# Reading a minibinder's interface with NADH pyrophosphatase

The target is an NADH pyrophosphatase from the Terrabacteria group, possibly a single domain of it.

Target sequence: MIEQPGRPPRNVTSVGALVVRESSLLVVRMTYGPSQGRYMLPGGLLDPGETLDVAAAREVREETGVEARPLGIVGLRSRYDGPNTDTYILWLLEHLSGEPAGDGQENDDARYLSFVDIAQRDDVVYLVKYLATRLATGAILPHSHADDYAYQFPGSTPDSWKLFM

Starting design: SESERLTQAVQAVTGLLAAQAKMIKSPKVSKINRANVKKNYANDVKLLPKLKKELEEAIKAES

In silico complex, binder last:
Amino acid sequence: MIEQPGRPPRNVTSVGALVVRESSLLVVRMTYGPSQGRYMLPGGLLDPGETLDVAAAREVREETGVEARPLGIVGLRSRYDGPNTDTYILWLLEHLSGEPAGDGQENDDARYLSFVDIAQRDDVVYLVKYLATRLATGAILPHSHADDYAYQFPGSTPDSWKLFM
Amino acid sequence: SESERLTQAVQAVTGLLAAQAKMIKSPKVSKINRANVKKNYANDVKLLPKLKKELEEAIKAES
Repeated sequence: MIEQPGRPPRNVTSVGALVVRESSLLVVRMTYGPSQGRYMLPGGLLDPGETLDVAAAREVREETGVEARPLGIVGLRSRYDGPNTDTYILWLLEHLSGEPAGDGQENDDARYLSFVDIAQRDDVVYLVKYLATRLATGAILPHSHADDYAYQFPGSTPDSWKLFM
Repeated sequence: SESERLTQAVQAVTGLLAAQAKMIKSPKVSKINRANVKKNYANDVKLLPKLKKELEEAIKAES
């Protein structure tokens, strides 16, 4: 790959979605990258003009066909790799409807796996095992949308300005 | 039930400890990540007796 001079370092925000149904977690099997052939969380980059909760639900829908309700932020991973920075926000969601199916592009399978199966399988990435175990023990509590907070700036709406605590 | 939830938690932690042990032995894992997984293991192994005690209490409460 030819290096392109003058490109600035990247600083991106992304979401990872913990969609829970009946002691099971929604996962996708990757078709590319270091995790190819292994299950990981649905997720992706935050798009311009959306809040993190919307991004989490959108990525779940796009990658799996599942409609899910965002419940709140449960953590983040702060990372840099050389000059590039990535903030990966972990979101808890509850299943509303739809049966998971792979998107046929970035993943070839989407399914619910029980917390026990996740811990035991060899084809699930470590992060998912770590998180599923915390979900199973009840150690994960979301920081929810504070819907009783009034927004302060002109042009802000309830959809464009959200506090999660 | 609470005992059913705790049974699943015990099983999940047991599986995680096994996966961590496998990573600690893996040549694919970097020295830094191996050290970090060892720390995770040391902390997570403490969860198991706590959860088993909670499970015993839940079974008694439900009997």

This 63-residue binder rests two helices against a mostly helical patch. Along helix 1, Q8 hydrogen-bonds to target S23, while A9, Q11, V13 and L16 lie against a surface formed by target V116, K129, T133, A136 and T137. Binder Q20, M23 and, from helix 2, N40 gather around target Y126. Salt bridges join binder K22 to target D122 and binder D44 to target R134.

Every structure and every effect on binding here is computed rather than measured. Each variant edits the running best and is compared with it.

## Helix 1 and the tyrosine contact

Would G15→A with S26→N tighten or loosen the predicted grip? Neither, likely. In helix 1, G15 only grazes target A119, whereas alanine's methyl settles against A119 and Q120. Loop position 26 makes no lasting target contact either way. The starting design remains the running best.

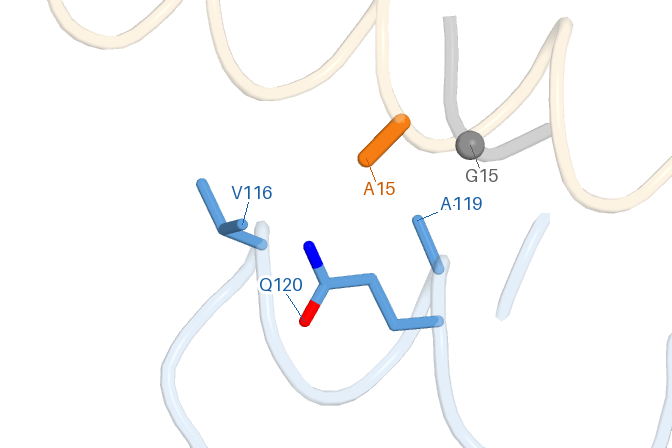
G15→A near target V116, A119 and Q120, with the old side chain gray, the new one orange and target residues blue. Each close-up shows one of several predicted models, with close polar atoms joined by dashes; the text follows the consensus of the predictions, so the two can differ.

Does V13→L with G15→A improve modelled binding? No, it is about the same. Leucine rests on target T133 as valine does, and A15 only brushes its target neighbours. Binder N40 gains contact with target Y130, but Q11 loses target V116. Neither edit is kept.

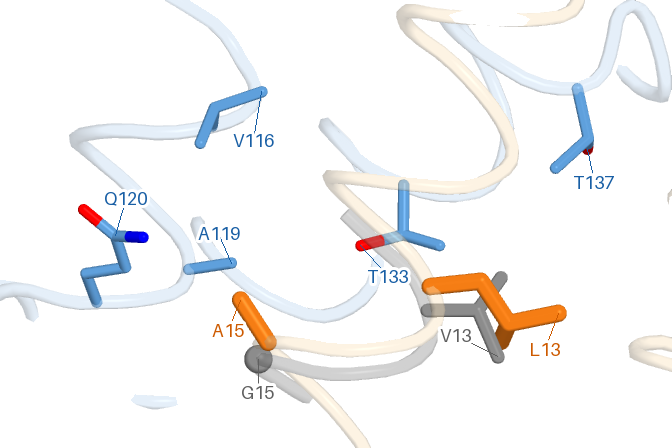
V13→L and G15→A with target V116, A119, Q120, T133 and T137.

True or false: Q8→I with N40→D makes a weaker predicted binder. False, it makes a stronger one. Isoleucine trades the hydrogen bond to target S23 for light contact with S23, F115, V116 and A136, a largely nonpolar patch. Aspartate retains the hydrogen bond to target Y126 and adds a negative charge. Either edit could be responsible, and both enter the running best.

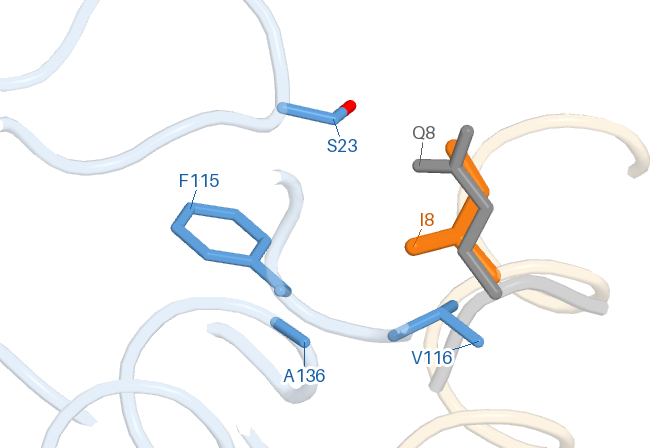
Q8→I beside target S23, F115, V116 and A136.

Would L16→E with L51→M tighten or loosen the modelled grip? Loosen it greatly, leaving no reliable bound arrangement. In the running best, L16 lies against target K129 and T133, while L51 in helix 2 just reaches target T137. A charge in this packed position is the likelier culprit, even beside a lysine, but the edits are not separated.

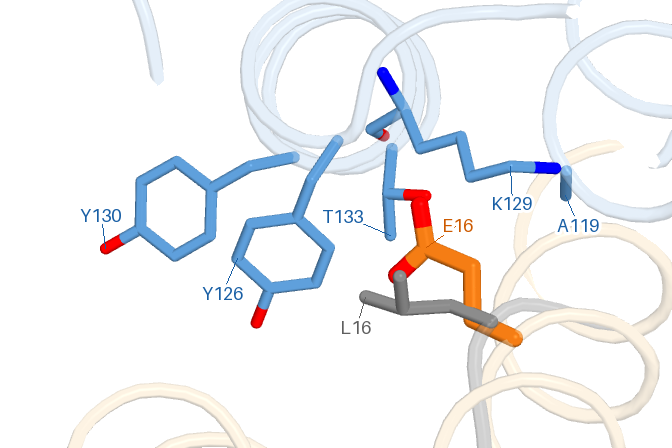
L16→E laid onto the earlier design's pose, among target A119, Y126, K129, Y130 and T133.

Is D40→N an improvement in predicted binding? No, a regression. Both side chains hydrogen-bond to target Y126, so the contacts alone do not explain it. A carboxylate may accept that bond more strongly, or suit the nearby positive charge of target R134. This reversal isolates aspartate's contribution, and D40 stays.

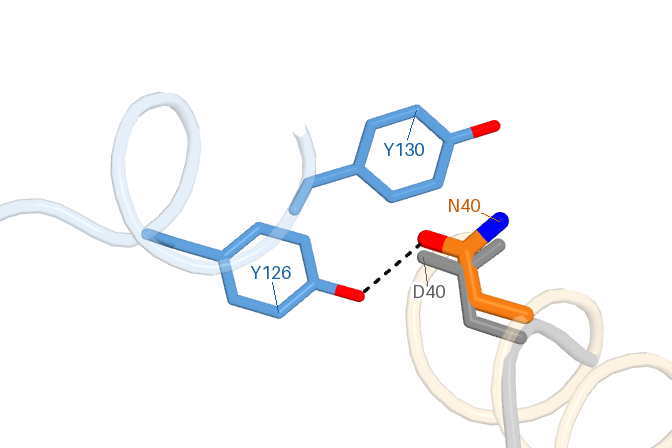
D40→N beside target Y126 and Y130.

True or false: A9→F with A19→R weakens computed binding. True, drastically, and the binder finds no dependable placement. Both helix 1 alanines sit directly against the target, A9 at T137 and A19 at K129. Phenylalanine may be too bulky, and arginine would bring positive charge toward a lysine. Either could be at fault.

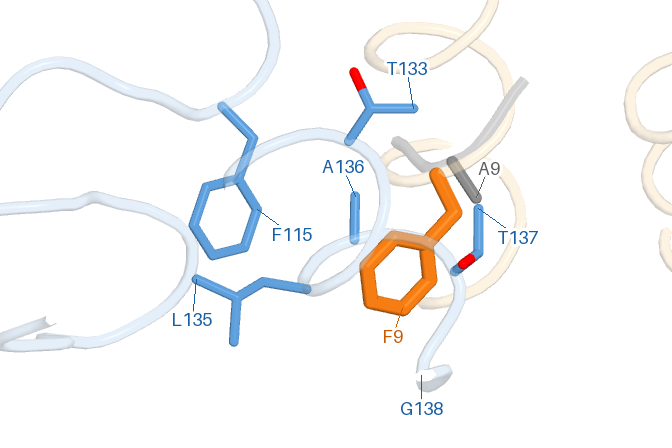
A9→F laid onto the earlier design's pose, near target F115, T133, A136 and T137.

Would A19→V with D40→F tighten or loosen the expected grip? Loosen it. Position 19 shifts from target K129 to Q120, and binder I8 gains contact with target F115. Phenylalanine leans on target Y126 but cannot form aspartate's hydrogen bond. Losing the carboxylate again plausibly costs, though valine may contribute.

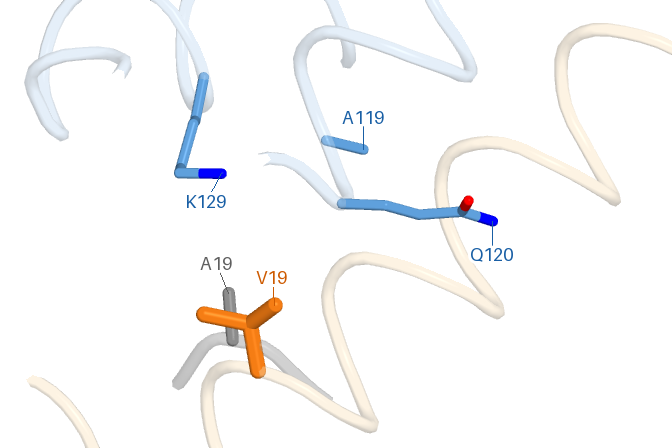
A19→V with target A119, Q120 and K129.

Does Q11→L improve predicted binding? No, it is neither better nor worse. Leucine covers target V116 as glutamine does, and binder I8 gains contact with target F115. Extra hydrophobicity apparently buys little here, so Q11 stays.

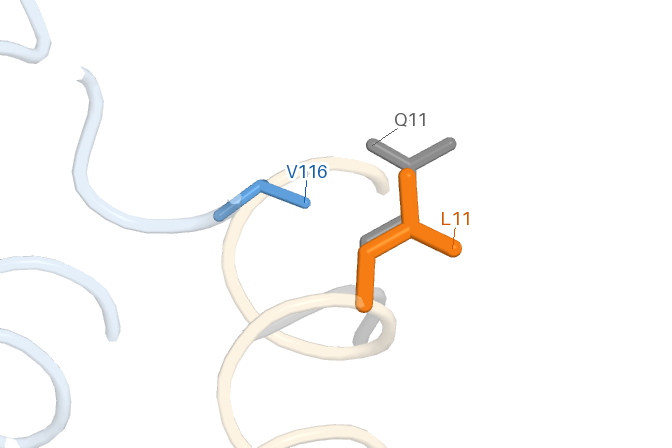
Q11→L beside target V116.

True or false: D40→R makes a weaker modelled binder. True, far weaker, with no trustworthy docked position. The short acid that bonds to target Y126 becomes a long base, which may crowd the site or repel target R134. This fits a preference for negative charge at position 40.

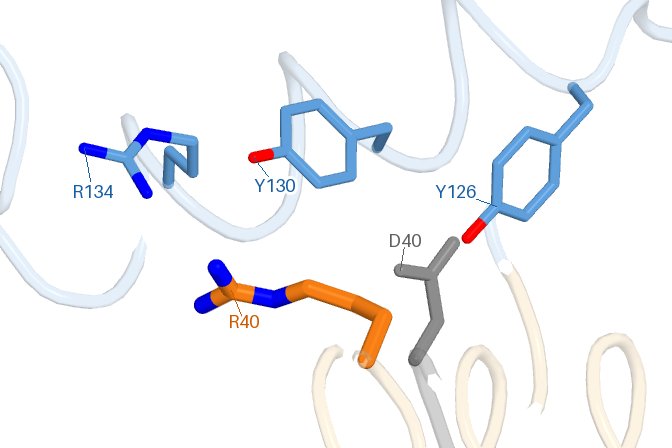
D40→R with target Y126, Y130 and R134.

Would A9→W with V13→Y tighten or loosen the predicted grip? Loosen it sharply, and no convincing complex emerges. In the running best, A9 meets target T137, while V13 lightly touches target T133 and T137. Large rings on neighbouring turns probably hold helix 1 off this surface, although neither is tested alone.

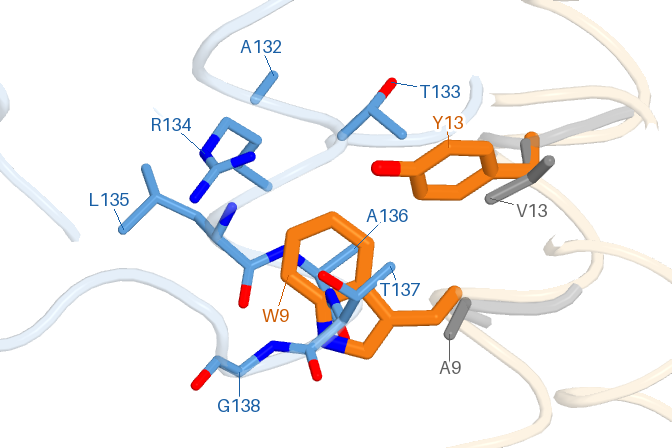
A9→W and V13→Y laid onto the earlier design's pose, near target T133, A136 and T137.

Does G15→A by itself improve computed binding? Yes, and it joins the running best. Glycine's glancing contact with target A119 and Q120 becomes firm packing, and binder A9 gains target A136. The methyl probably fills a small gap, and alanine also favors helices. The earlier neutral results involve partner edits and a binder lacking I8 and D40, so context may matter.

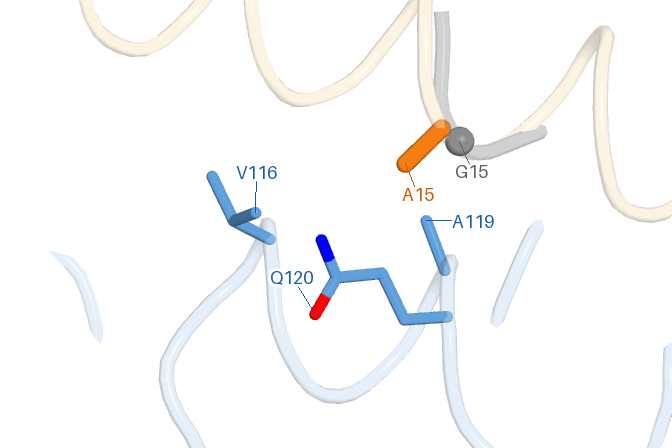
G15→A against target V116, A119 and Q120.

## Helix 2 and its neighbours

True or false: D44→W with L51→N weakens predicted binding. True. Tryptophan spreads over target Y130, T133 and R134 but gives up the salt bridge to R134. Position 51 still only skims target T137, and binder A9 loses target A136. The charge pair may be worth more than the added surface, though asparagine could share the blame.

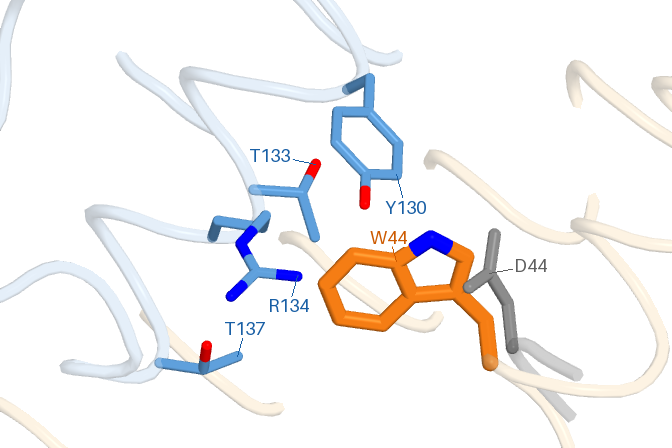
D44→W with target Y130, T133, R134 and T137.

Would K39→R with N43→H tighten or loosen the modelled grip? Tighten it, and both edits are carried forward. Position 39 has no stable target contact before or after, while position 43 goes from none to brushing target R134. Elsewhere, binder L16 gains packing with target K129, and binder Q20 and V37 with target Y126, though A9 loses target A136. The benefit may come indirectly from a shift in seating, and cannot be assigned to either edit.

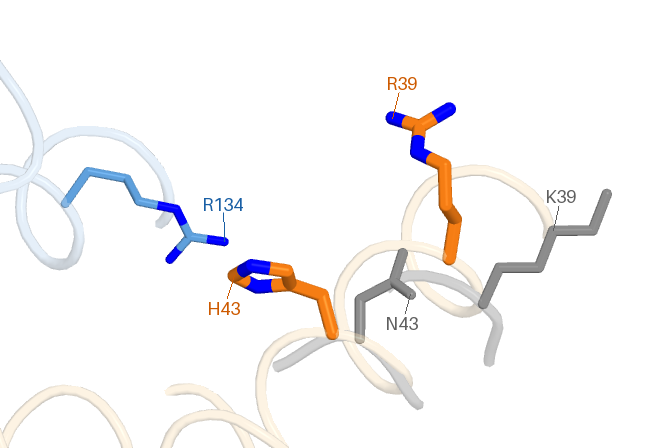
N43→H and K39→R, with target R134.

Is L16→N with V37→F an improvement in expected binding? No, a severe regression, without a credible binding mode. Asparagine shortens and polarizes the side chain lying on target K129 and T133, while phenylalanine enlarges the one against target Y126. Either change could unseat the binder.

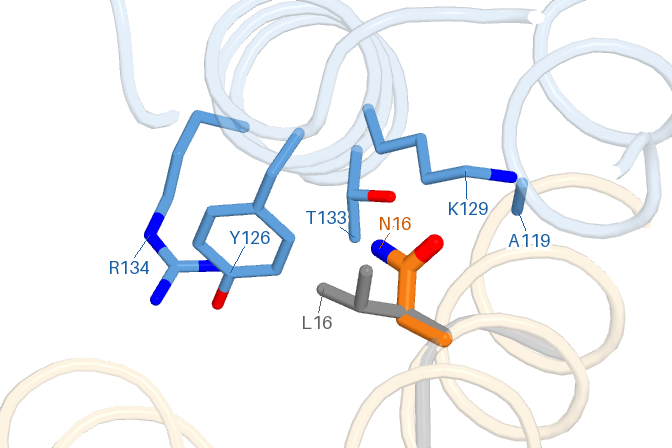
L16→N laid onto the earlier design's pose, among target A119, Y126, K129, T133 and R134.

True or false: V37→L with L51→W makes a weaker predicted binder. True, by a wide margin. Leucine still meets target Y126, and tryptophan presses on target T137, which L51 only grazes. However, binder V13 loses target T133 and D40 loses target Y130. One or both larger side chains may lever the helices out of place.

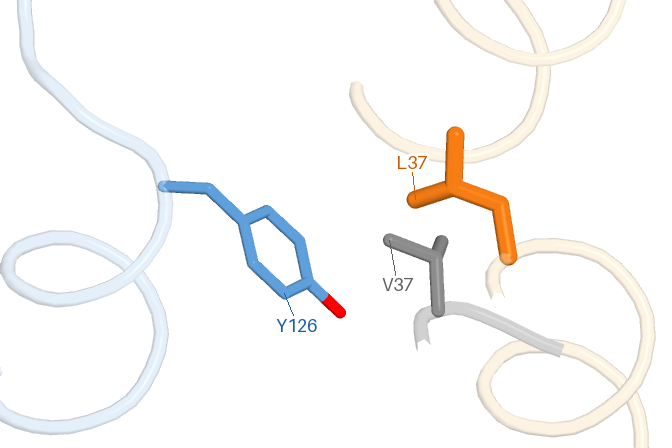
V37→L beside target Y126.

## The core contacts of both helices

Would A12→V with D40→G tighten or loosen the computed grip? Loosen it greatly. In helix 1, valine turns alanine's light touches into packing on target F115, V116, T133 and A136, yet binder Q11, V13 and A15 lose contacts, suggesting a wedge. Glycine surrenders the hydrogen bond to target Y126 and the packing on Y130, and may destabilize helix 2. Either edit could account for the drop.

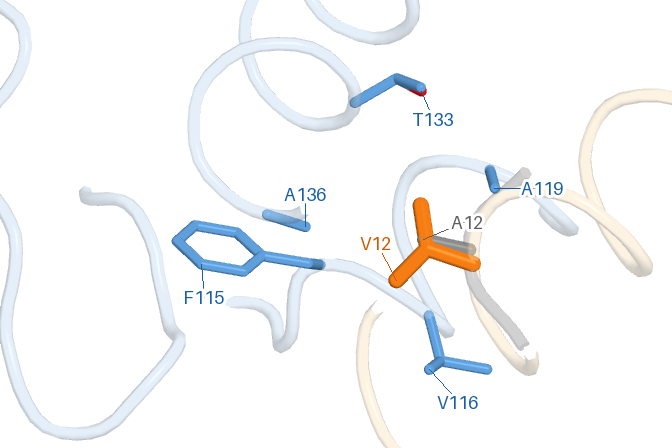
A12→V among target F115, V116, A119, T133 and A136.

## The whole interface

The best design carries Q8→I, G15→A, K39→R, N40→D and N43→H. It is predicted to bind far better than the start, with a confidently modelled interface.

Final sequence: SESERLTIAVQAVTALLAAQAKMIKSPKVSKINRANVKRDYAHDVKLLPKLKKELEEAIKAES

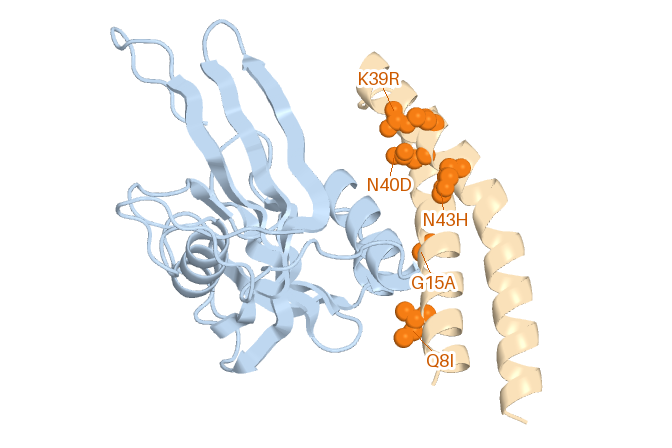
The final complex, with the target pale blue, the binder pale orange and side chains that differ from the start as orange spheres.

The predictions favor a close-lying helix 1, with alanine at binder position 15 against target A119 and Q120, and leucine at 16 against target K129 and T133. Small residues at 9, 12 and 19 look safest, although that evidence comes from paired edits. Position 11 accepts glutamine or leucine.

Target Y126 is the hub, with hydrogen bonds from binder Q20 and D40 and packing from M23 and V37. Aspartate at 40 is the best-supported preference, since asparagine and arginine each lower predicted binding on their own. The modelled interface also retains the salt bridges from binder K22 to target D122 and from D44 to target R134. I8, R39 and H43 accompany gains without earning individual credit.

The predictions argue against positive charge at 40 and, more tentatively, against polar residues at 16, losing the acid at 44, and extra bulk at 9, 12 or 37. They favor compact side chains and matched charges over added contact area alone.